# Designing an antibody against an LtfC/p132/Gp6 beta-sandwich protein

The target is an LtfC/p132/Gp6 beta-sandwich domain-containing protein from Nocardiaceae: MKSYGLGWSPHRNHINLYTGADWILERTNPDGIFPPGTSIEIKWENGQTWPGSIDGDTVSWRVESATVALVPDQTEFTIWVRYPNAETSTTDDYPWIIGAARYQK

The starting antibody Fv, numbered sequentially along each chain: VH: QVQLVQSGAEVKKPGASVKVSCKGSGYTFIYTYIHWVRQAPGQRLEWIGEIDPEDGETKYNQKFKGRVTLTVDISASTAYMELSSLRSEDTAVYYCARLPPTIGPSPNGVIWGQGTLVTVSS VL: DVVMTQSPLSLPVTPGEPASISCRSSQSLDYSDGDRYLNWYLQKPGQSPQLLIYGNSNRLSGVPDRFSGSGSGTDFTLKISRVEAEDVGVYYCMQESEDSETFGQGTKVEIK

Modelled complex:
């Protein structure tokens, strides 16, 4: 558990990748079921986007190795969470995680 | 649905101790830090400290170190702040607050308790 | 300890007019990780504080876009492009560092 005080900021972390391997991740929302219409996606600075699959309180990724290969080592990313905003008929967007790809040997 | 509910107001004499409770509900308690902040009448907000409910690790504002103890009861999803050797200057509203969860996305942001008035008077 | 100094301490405004609140820190908040741990809170009368702006310029979900934060180094500003009656209360800037969190004195915004 990482402390950020009484403000908020994106968590700093890496996405660890392995050449030739699929990338799989699952995370559970500790506050319960995501509001309907929520989207979560990894946006890479090289233009690649990896959308997450939301089921109830869980977001998951399965990214095939050929798609993983399109992301070079040290490429920066932001994982965006976009909640529906019924008042504006748009989304409220904020960064969840920021970091870079890190290829493991 | 995510909320922090604090114990009721307290009146204490100088030299006593007070223990304020903060019960979290609607979320997984161990995934967020709990912070404590106070506000004396007409004064600015003042940070007291923080506790990681998962392992009980604490940080304290040095002003309060030695007089404040932060604890948690994970099974009750409750954090506690105990302040000892009370003085009239400790009269304030005491708040708990939780951070956004660190292991999953959440729209709730920082959630504050309703505050607990502690009055220290002769 | 990082001291946070706000000005003005009192800000009467006419509804519909802009408001600007200044916050100065005793040391730079430009950290090496590129983040600025400078936040803005609003405390409405009789209520708990509520976070408006995190990381200098990021609006929390549900905060109207008339609120904006900016600044760097030791100088930060919260702007309200058009003040509404619901915006009254005390605004605090707040810094967080690895060892401490400190709030400014507060700026009371009220309708004149």
């Amino acid at each position: 558990m990482k402390s950020y005080g009484l403000g908020w900021s994106p968590h700093r972390n890496h996405i660890n990748l392995y050449t030739g391997a699929d990338w799989i991740l699952e995370r559970t929302n500790p506050d319960g079921i995501f509001p309907p219409g929520t989207s979560i996606e990894i946006k890479w600075e090289n233009g690649q986007t990896w959308p997450g699959s939301i089921d109830g309180d869980t977001v998951s990724w399965r990214v095939e190795s050929a798609t993983v290969a399109l992301v070079p080592d040290q490429t920066e990313f932001t994982i965006w969470v976009r909640y529906p905003n019924a008042e504006t008929s748009t989304t409220d967007d904020y960064p969840w995680i920021i970091g870079a790809a890190r290829y493991q040997k | 649905q995510v909320q922090l509910v604090q114990s009721g107001a307290e009146v204490k004499k100088p030299g006593a101790s007070v223990k304020v409770s903060c019960k979290g509900s609607g979320y997984t308690f161990i995934y967020t830090y709990i912070h404590w902040v106070r506000q004396a009448p007409g004064q600015r907000l003042e940070w007291i400290g923080e506790i990681d409910p998962e392992d009980g690790e604490t940080k304290y504002n040095q002003k309060f170190k030695g007089r404040v103890t932060l604890t948690v009861d994970i099974s009750a999803s409750t954090a506690y702040m105990e302040l000892s050797s009370l003085r009239s200057e400790d009269t304030a509203v005491y708040y708990c607050a939780r951070l956004p969860p660190t292991i999953g996305p959440s729209p709730n942001g920082v959630i504050w308790g309703q505050g607990t008035l502690v009055t220290v008077s002769s | 300890d990082v001291v946070m100094t706000q000005s003005p301490l009192s800000l009467p405004v006419t509804p519909g007019e802009p408001a600007s609140i200044s916050c100065r820190s005793s040391q730079s908040l430009d950290y090496s990780d590129g983040d600025r741990y400078l936040n803005w809170y609003l405390q409405k009368p009789g209520q708990s504080p509520q976070l408006l702006i995190y990381g200098n310029s990021n609006r929390l979900s549900g905060v109207p876009d008339r609120f904006s934060g900016s600044g760097s180094g030791t100088d930060f500003t919260l702007k309200i492009s058009r003040v509404e009656a619901e915006d009254v209360g005390v605004y605090y800037c707040m810094q967080e560092s690895e060892d401490s969190e400190t709030f400014g004195q507060g700026t009371k915004v009220e309708i004149k």

Every structure and outcome here is a computer's prediction of the interface, and none is a laboratory measurement.

Round 1. Problem: What does light E96D, a shorter acid in CDR-L3, do? Solution: Predicted binding is essentially unchanged, and the starting design remains the parent sequence. Neither version can be placed reliably on the target, so there are no trustworthy contacts to compare.

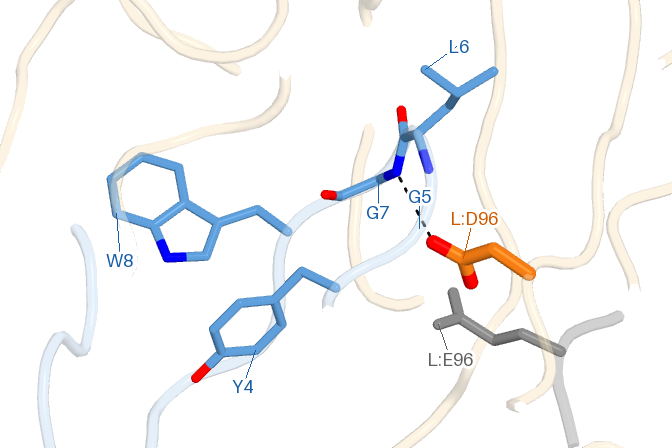
Light E96D beside target Y4 to W8, with the old side chain in gray, the new one in orange and target residues in blue. In every panel, a dashed line is a polar contact in that particular model; the discussion ignores those that don't recur across predictions.

Round 2. Problem: How does the design respond to heavy Y33W in CDR-H1 with heavy P105L and P107L in CDR-H3? Solution: It is predicted to bind more weakly, so the substitutions are dropped. They enlarge an aromatic ring and free the loop from two rigid prolines, but with the binding mode uncertain before and after, contacts cannot explain the loss.

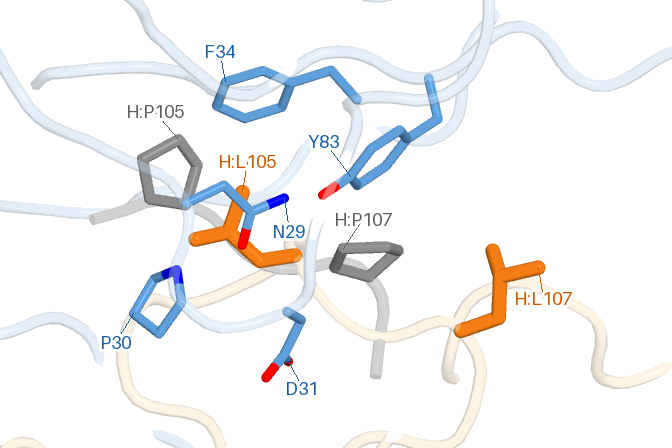
Heavy P105L and P107L, with the designs overlaid, near target N29, P30, D31, F34 and Y83.

Round 3. Problem: What about heavy Y33Q and V110Y together with light N39S? Solution: This variant is a poorer predicted binder, and the parent sequence stays. CDR-H1 loses a ring, CDR-H3 gains one and CDR-L1 takes a smaller polar side chain. The antibody still has no settled position on the target, so the cause is unknown.

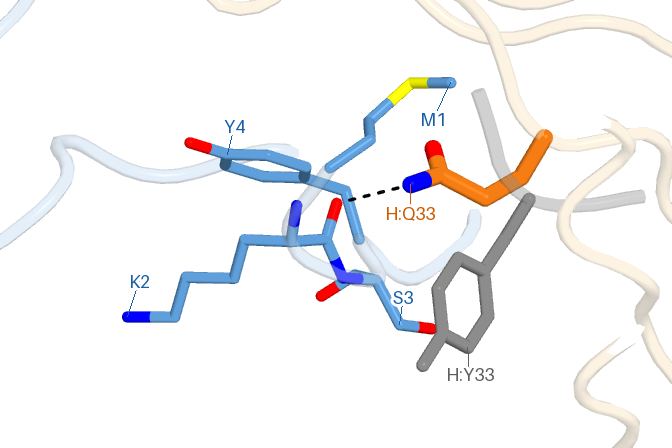
Heavy Y33Q with target M1, K2, S3 and Y4.

Round 4. Problem: What happens when light E101L swaps a CDR-L3 acid for a hydrophobic side chain? Solution: The substitution is predicted to weaken binding and is set aside. Again, neither modelled complex is dependable enough to show why.

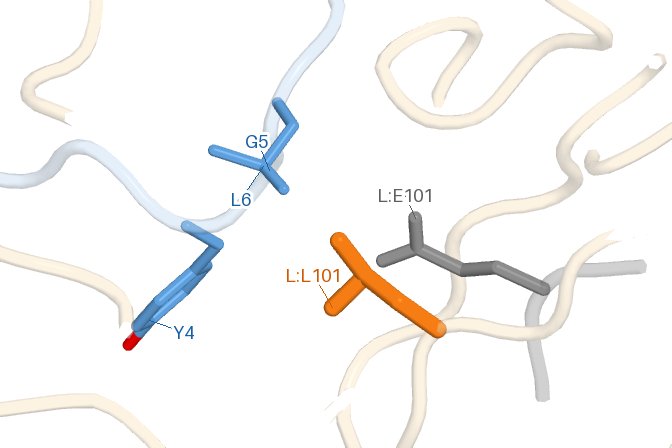
Light E101L with target Y4, G5 and L6.

Round 5. Problem: How does light D35Y, from acid to aromatic in CDR-L1, fare? Solution: The variant is predicted to bind more tightly and becomes the parent sequence. Where the aspartate version had no clear placement, light Y35 hydrogen-bonds to the backbone of target W8 and rests against target S9 and P10. Tyrosine plausibly suits this N-terminal stretch because it offers both a flat face for proline to lie on and a polar group for exposed backbone. As the only substitution, it can take the credit.

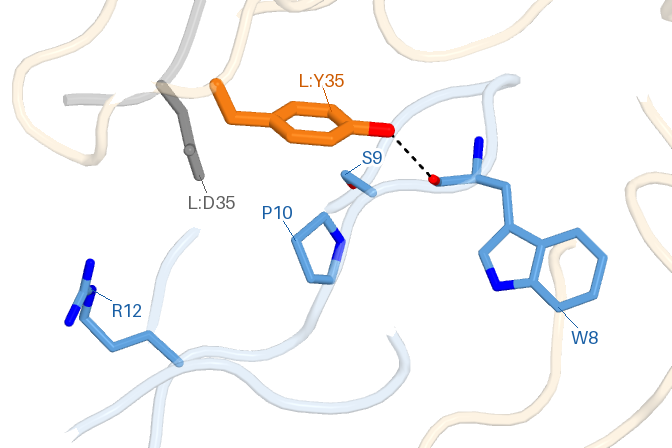
Light D35Y with target W8, S9, P10 and R12.

Round 6. Problem: What comes of combining heavy S106G with light Y31D and E96N? Solution: The set is predicted to destabilize the complex and is not kept. Light D31 forms a salt bridge with target R12, where the tyrosine had no consistent partner. However, heavy 106 gives up its hydrogen bond to target D31 and only grazes target Y83 and Y94. Light 96, which lay against target G5 and bonded to the backbone of G5 and G7, now bonds to that of target Y4, and the antibody shifts. The lost hydrogen bonds may outweigh the new charge pair, though no single substitution can be blamed.

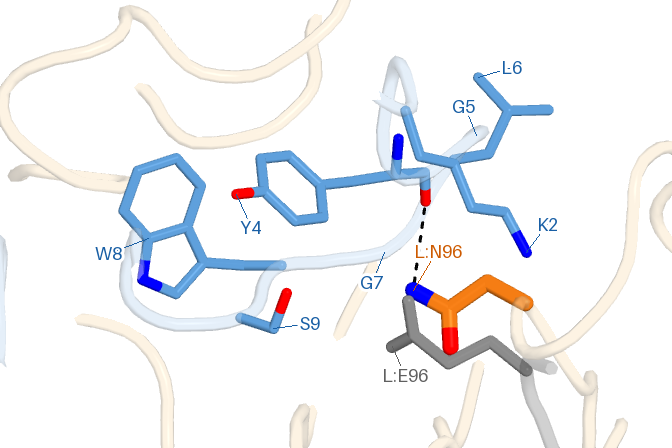
Light E96N with target K2 and Y4 to S9.

Round 7. Problem: What do heavy T102P and I103F do alongside light E96D? Solution: Together they are predicted to strengthen binding, and all three enter the parent sequence. Heavy I103 only brushed target R27, P30 and W96. With the antibody repositioned, heavy F103 nestles among target T28, N29, P30, F34, I40, V59, V81 and W96, and its backbone hydrogen-bonds to target Y83. Heavy 102 moves from a faint touch on target H11 to packing against target W96. Light D96 still lies on target G5 and bonds to the G7 backbone, but loses the bond to G5. A large ring filling a hydrophobic pocket is the likeliest explanation, although this round does not isolate it.

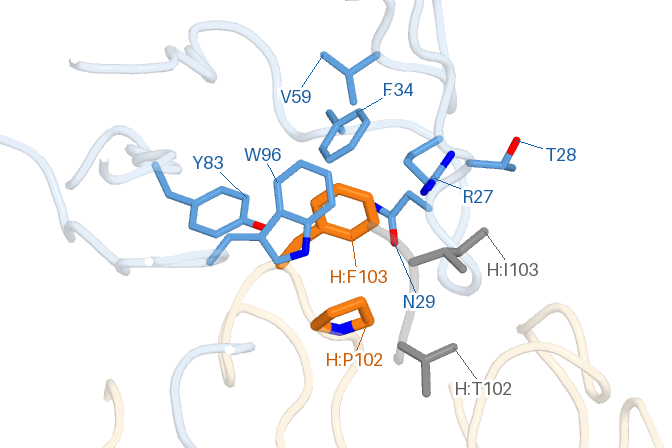
Heavy I103F and T102P, with the designs overlaid, among target R27, T28, N29, F34, V59, Y83 and W96.

Round 8. Problem: Where do heavy Y33D and L99S plus light E101H take the design? Solution: The combination is predicted to stabilize the complex and is carried forward as the parent sequence. Heavy D33 hydrogen-bonds to target S3, which the tyrosine scarcely reached. Heavy S99 trades leucine's packing against target Y4, G5 and L6 for a hydrogen bond to the G5 backbone. Light H101 only skims target G5, giving up the glutamate's packing and its bond to the backbone of target L6. Nearby, light D96 picks up a bond to that backbone, heavy P100 meets target G7, and the backbone of heavy P102 bonds to target W8. Smaller polar side chains may let the target's N-terminal stretch sit more snugly, but the gain belongs to the group.

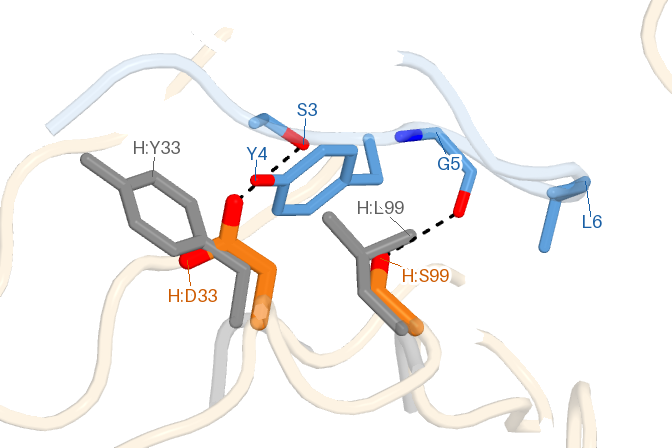
Heavy L99S and Y33D with target S3, Y4, G5 and L6.

Round 9. Problem: What if heavy P102T, light Y35D and light D96E restore three starting residues? Solution: The variant is predicted to bind far more weakly, and the parent sequence is retained. Light D35 loses the tyrosine's hold on target W8, S9 and P10, while light E96 makes the same contacts as the aspartate. Heavy T102 stays against target Y4 but exchanges target P30 and W8 for W96, and the backbone of heavy P101 also releases W8. The contacts therefore point toward light 35 and heavy 102 more than light 96.

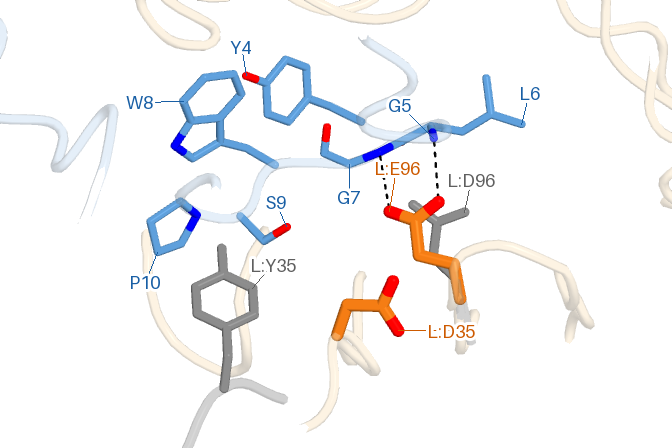
Light D96E and Y35D along target Y4 to P10.

Round 10. Problem: How do heavy P100Q and P105I with light E98F play out? Solution: The result is a much poorer predicted binder and is discarded. Locally, little looks amiss. Heavy Q100 keeps target Y4 and W8, swaps G7 for S9, and bonds to the target backbone at G5 and S9. Heavy I105 touches target W8 and Y94 as the proline did, and light F98 reaches target S3, where the glutamate had no stable contact. Yet heavy S99 loses its bond to target G5, and the backbones of heavy P101 and P102 lose theirs to target W8. The replaced prolines may hold CDR-H3 in the shape those bonds require.

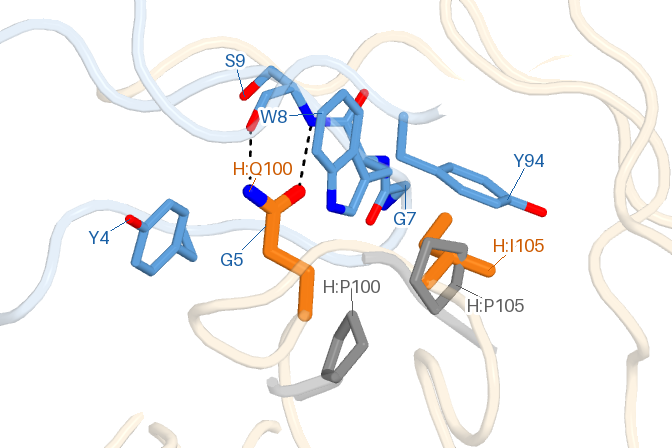
Heavy P100Q and P105I with target Y4, G5, G7, W8, S9 and Y94.

Round 11. Problem: What follows from heavy P102I and F103I with light Y35D? Solution: They are predicted to weaken binding greatly, so the parent sequence stands. Heavy I103 retains only target N29, F34 and W96 from the phenylalanine's pocket, and the backbone bond to target Y83 disappears. Heavy I102 leaves target Y4, P30 and W8 for W96, while light D35 again lets go of target W8 to P10. Loosening the pocket and the N-terminal stretch at once probably accounts for the size of the drop.

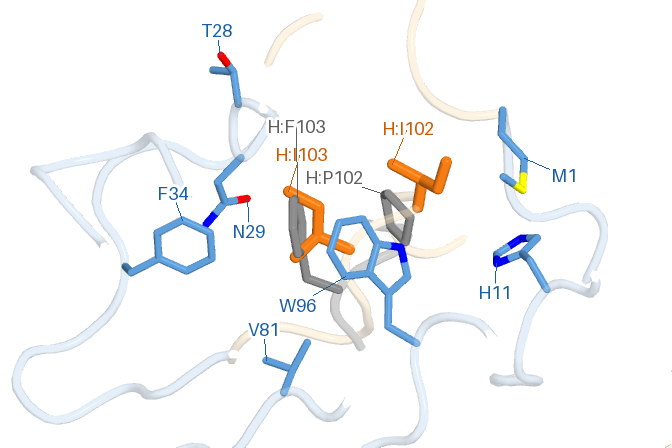
Heavy F103I and P102I with target M1, H11, T28, N29, F34, V81 and W96.

Round 12. Problem: What is the effect of heavy S99A and F103D with light Y37F? Solution: This set is predicted to destabilize the complex severely and is rejected. Heavy D103 has only glancing contact with target R27, T28 and W96, as might be expected of a charge that is costly to bury in the phenylalanine's greasy pocket. The other substitutions each remove a hydroxyl: heavy A99 loses the bond to target G5, and light F37 loosens its packing against target S9. The antibody also shifts, and all three may contribute.

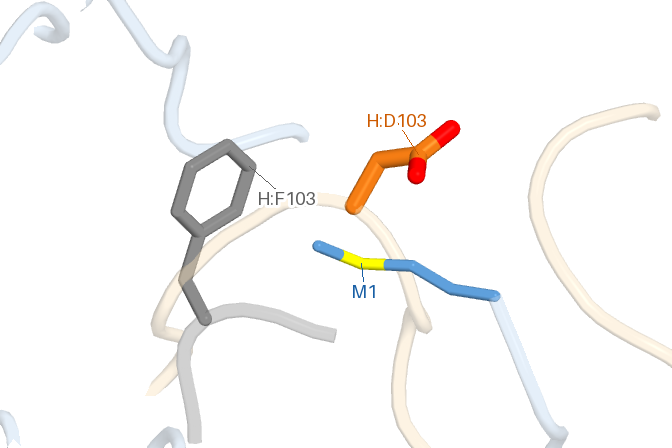
Heavy F103D, with the designs overlaid, shown with target M1.

Round 13. Problem: How does the complex take heavy Y27F, R98T and P101K? Solution: The antibody is predicted to bind much more weakly, and none of them is adopted. In the parent sequence, heavy R98 forms a salt bridge with target D31, heavy P101 lies against target P30 and bonds through its backbone to target W8, and heavy Y27 only brushes target P30 and D31. The variant cannot be placed reliably, so its contacts are unknown. Removing the charge pair and a loop-stiffening proline is a reasonable guess at the cause.

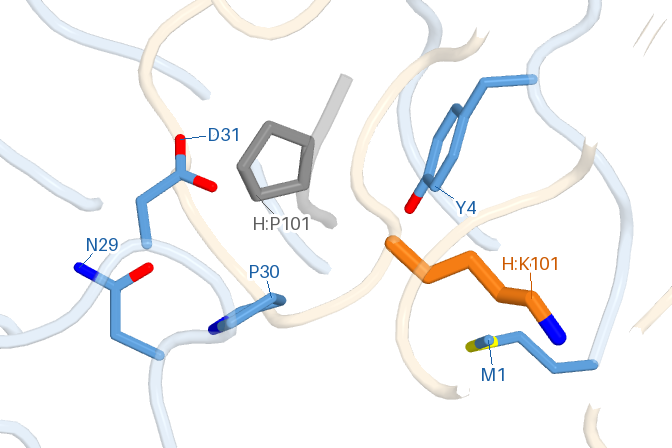
Heavy P101K, with the designs overlaid, near target M1, Y4, N29, P30 and D31.

Round 14. Problem: What about three aliphatic replacements, heavy Y27L, F103I and P105L? Solution: They give a far poorer predicted binder, leaving the parent sequence in place. Heavy 27 remains marginal, and heavy L105 keeps target W8 and Y94 while adding Y83. Heavy I103, however, holds only target R27 and W96, and heavy P100 and P101 lose contacts with target G7 and W8, respectively. As in round 11, the smaller, branched isoleucine seems unable to fill the pocket, though it again comes with other substitutions.

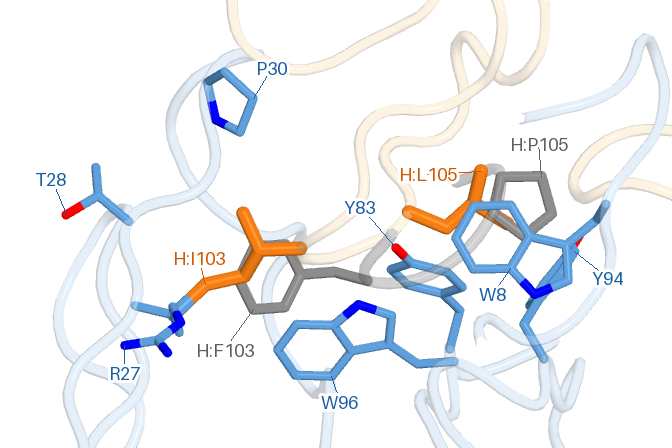
Heavy F103I and P105L, with the designs overlaid, among target W8, R27, T28, P30, Y83, Y94 and W96.

Round 15. Problem: What do heavy P102I, G104E and P105D do within CDR-H3? Solution: They are predicted to weaken binding sharply and are not carried forward. In the parent sequence, heavy P102 engages target Y4, P30 and W8, while heavy P105 rests on target W8 and Y94, which heavy G104 just grazes. The variant has no dependable binding mode to inspect. Replacing prolines and a glycine may reshape the loop, and acids may sit badly beside these aromatic rings.

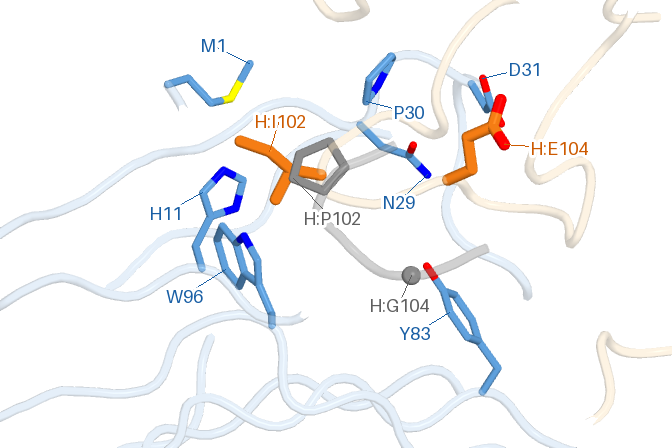
Heavy P102I and G104E, with the designs overlaid, near target M1, H11, N29, P30, D31, Y83 and W96.

The best design is the parent sequence from round 8, which is predicted to bind far more tightly than the start. It carries heavy Y33D, L99S, T102P and I103F with light D35Y, E96D and E101H: VH: QVQLVQSGAEVKKPGASVKVSCKGSGYTFIYTDIHWVRQAPGQRLEWIGEIDPEDGETKYNQKFKGRVTLTVDISASTAYMELSSLRSEDTAVYYCARSPPPFGPSPNGVIWGQGTLVTVSS VL: DVVMTQSPLSLPVTPGEPASISCRSSQSLDYSDGYRYLNWYLQKPGQSPQLLIYGNSNRLSGVPDRFSGSGSGTDFTLKISRVEAEDVGVYYCMQDSEDSHTFGQGTKVEIK

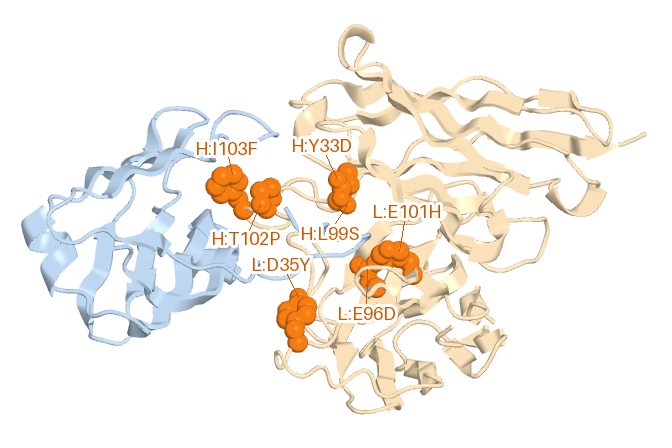
The whole final complex, with the target in pale blue, the antibody in pale orange and side chains that differ from the start as orange spheres.

What does this target want? The modelled interface is only moderately confident, but the predictions favor holding two regions together. One is the pocket lined by target F34, I40, V59, V81 and W96, which suits an aromatic ring at heavy 103. At its edge, heavy T28, Y31 and T32 gather around target P30, and the positive charge of heavy R98 pairs with target D31.

The other is the target's N-terminal stretch, held largely by hydrogen bonds. Here the predictions favor tyrosine at light 35 against target W8 to P10, the only gain traced to a single substitution. Short polar side chains fit at heavy 33 and 99, facing target S3 and G5, and an acid at light 96 bonds to the backbone of target L6 and G7. Heavy V110 and W112 and light Y41 and M94 give target L6 a hydrophobic seat. Between the regions, prolines at heavy 100, 101, 102 and 105 appear to keep CDR-H3 aligned with target W8.

Judging from grouped substitutions, the predictions favor avoiding isoleucine or aspartate at heavy 103, aspartate at light 35, the loss of partners for target D31, and replacement of those CDR-H3 prolines, even when the new side chain offers contacts of its own.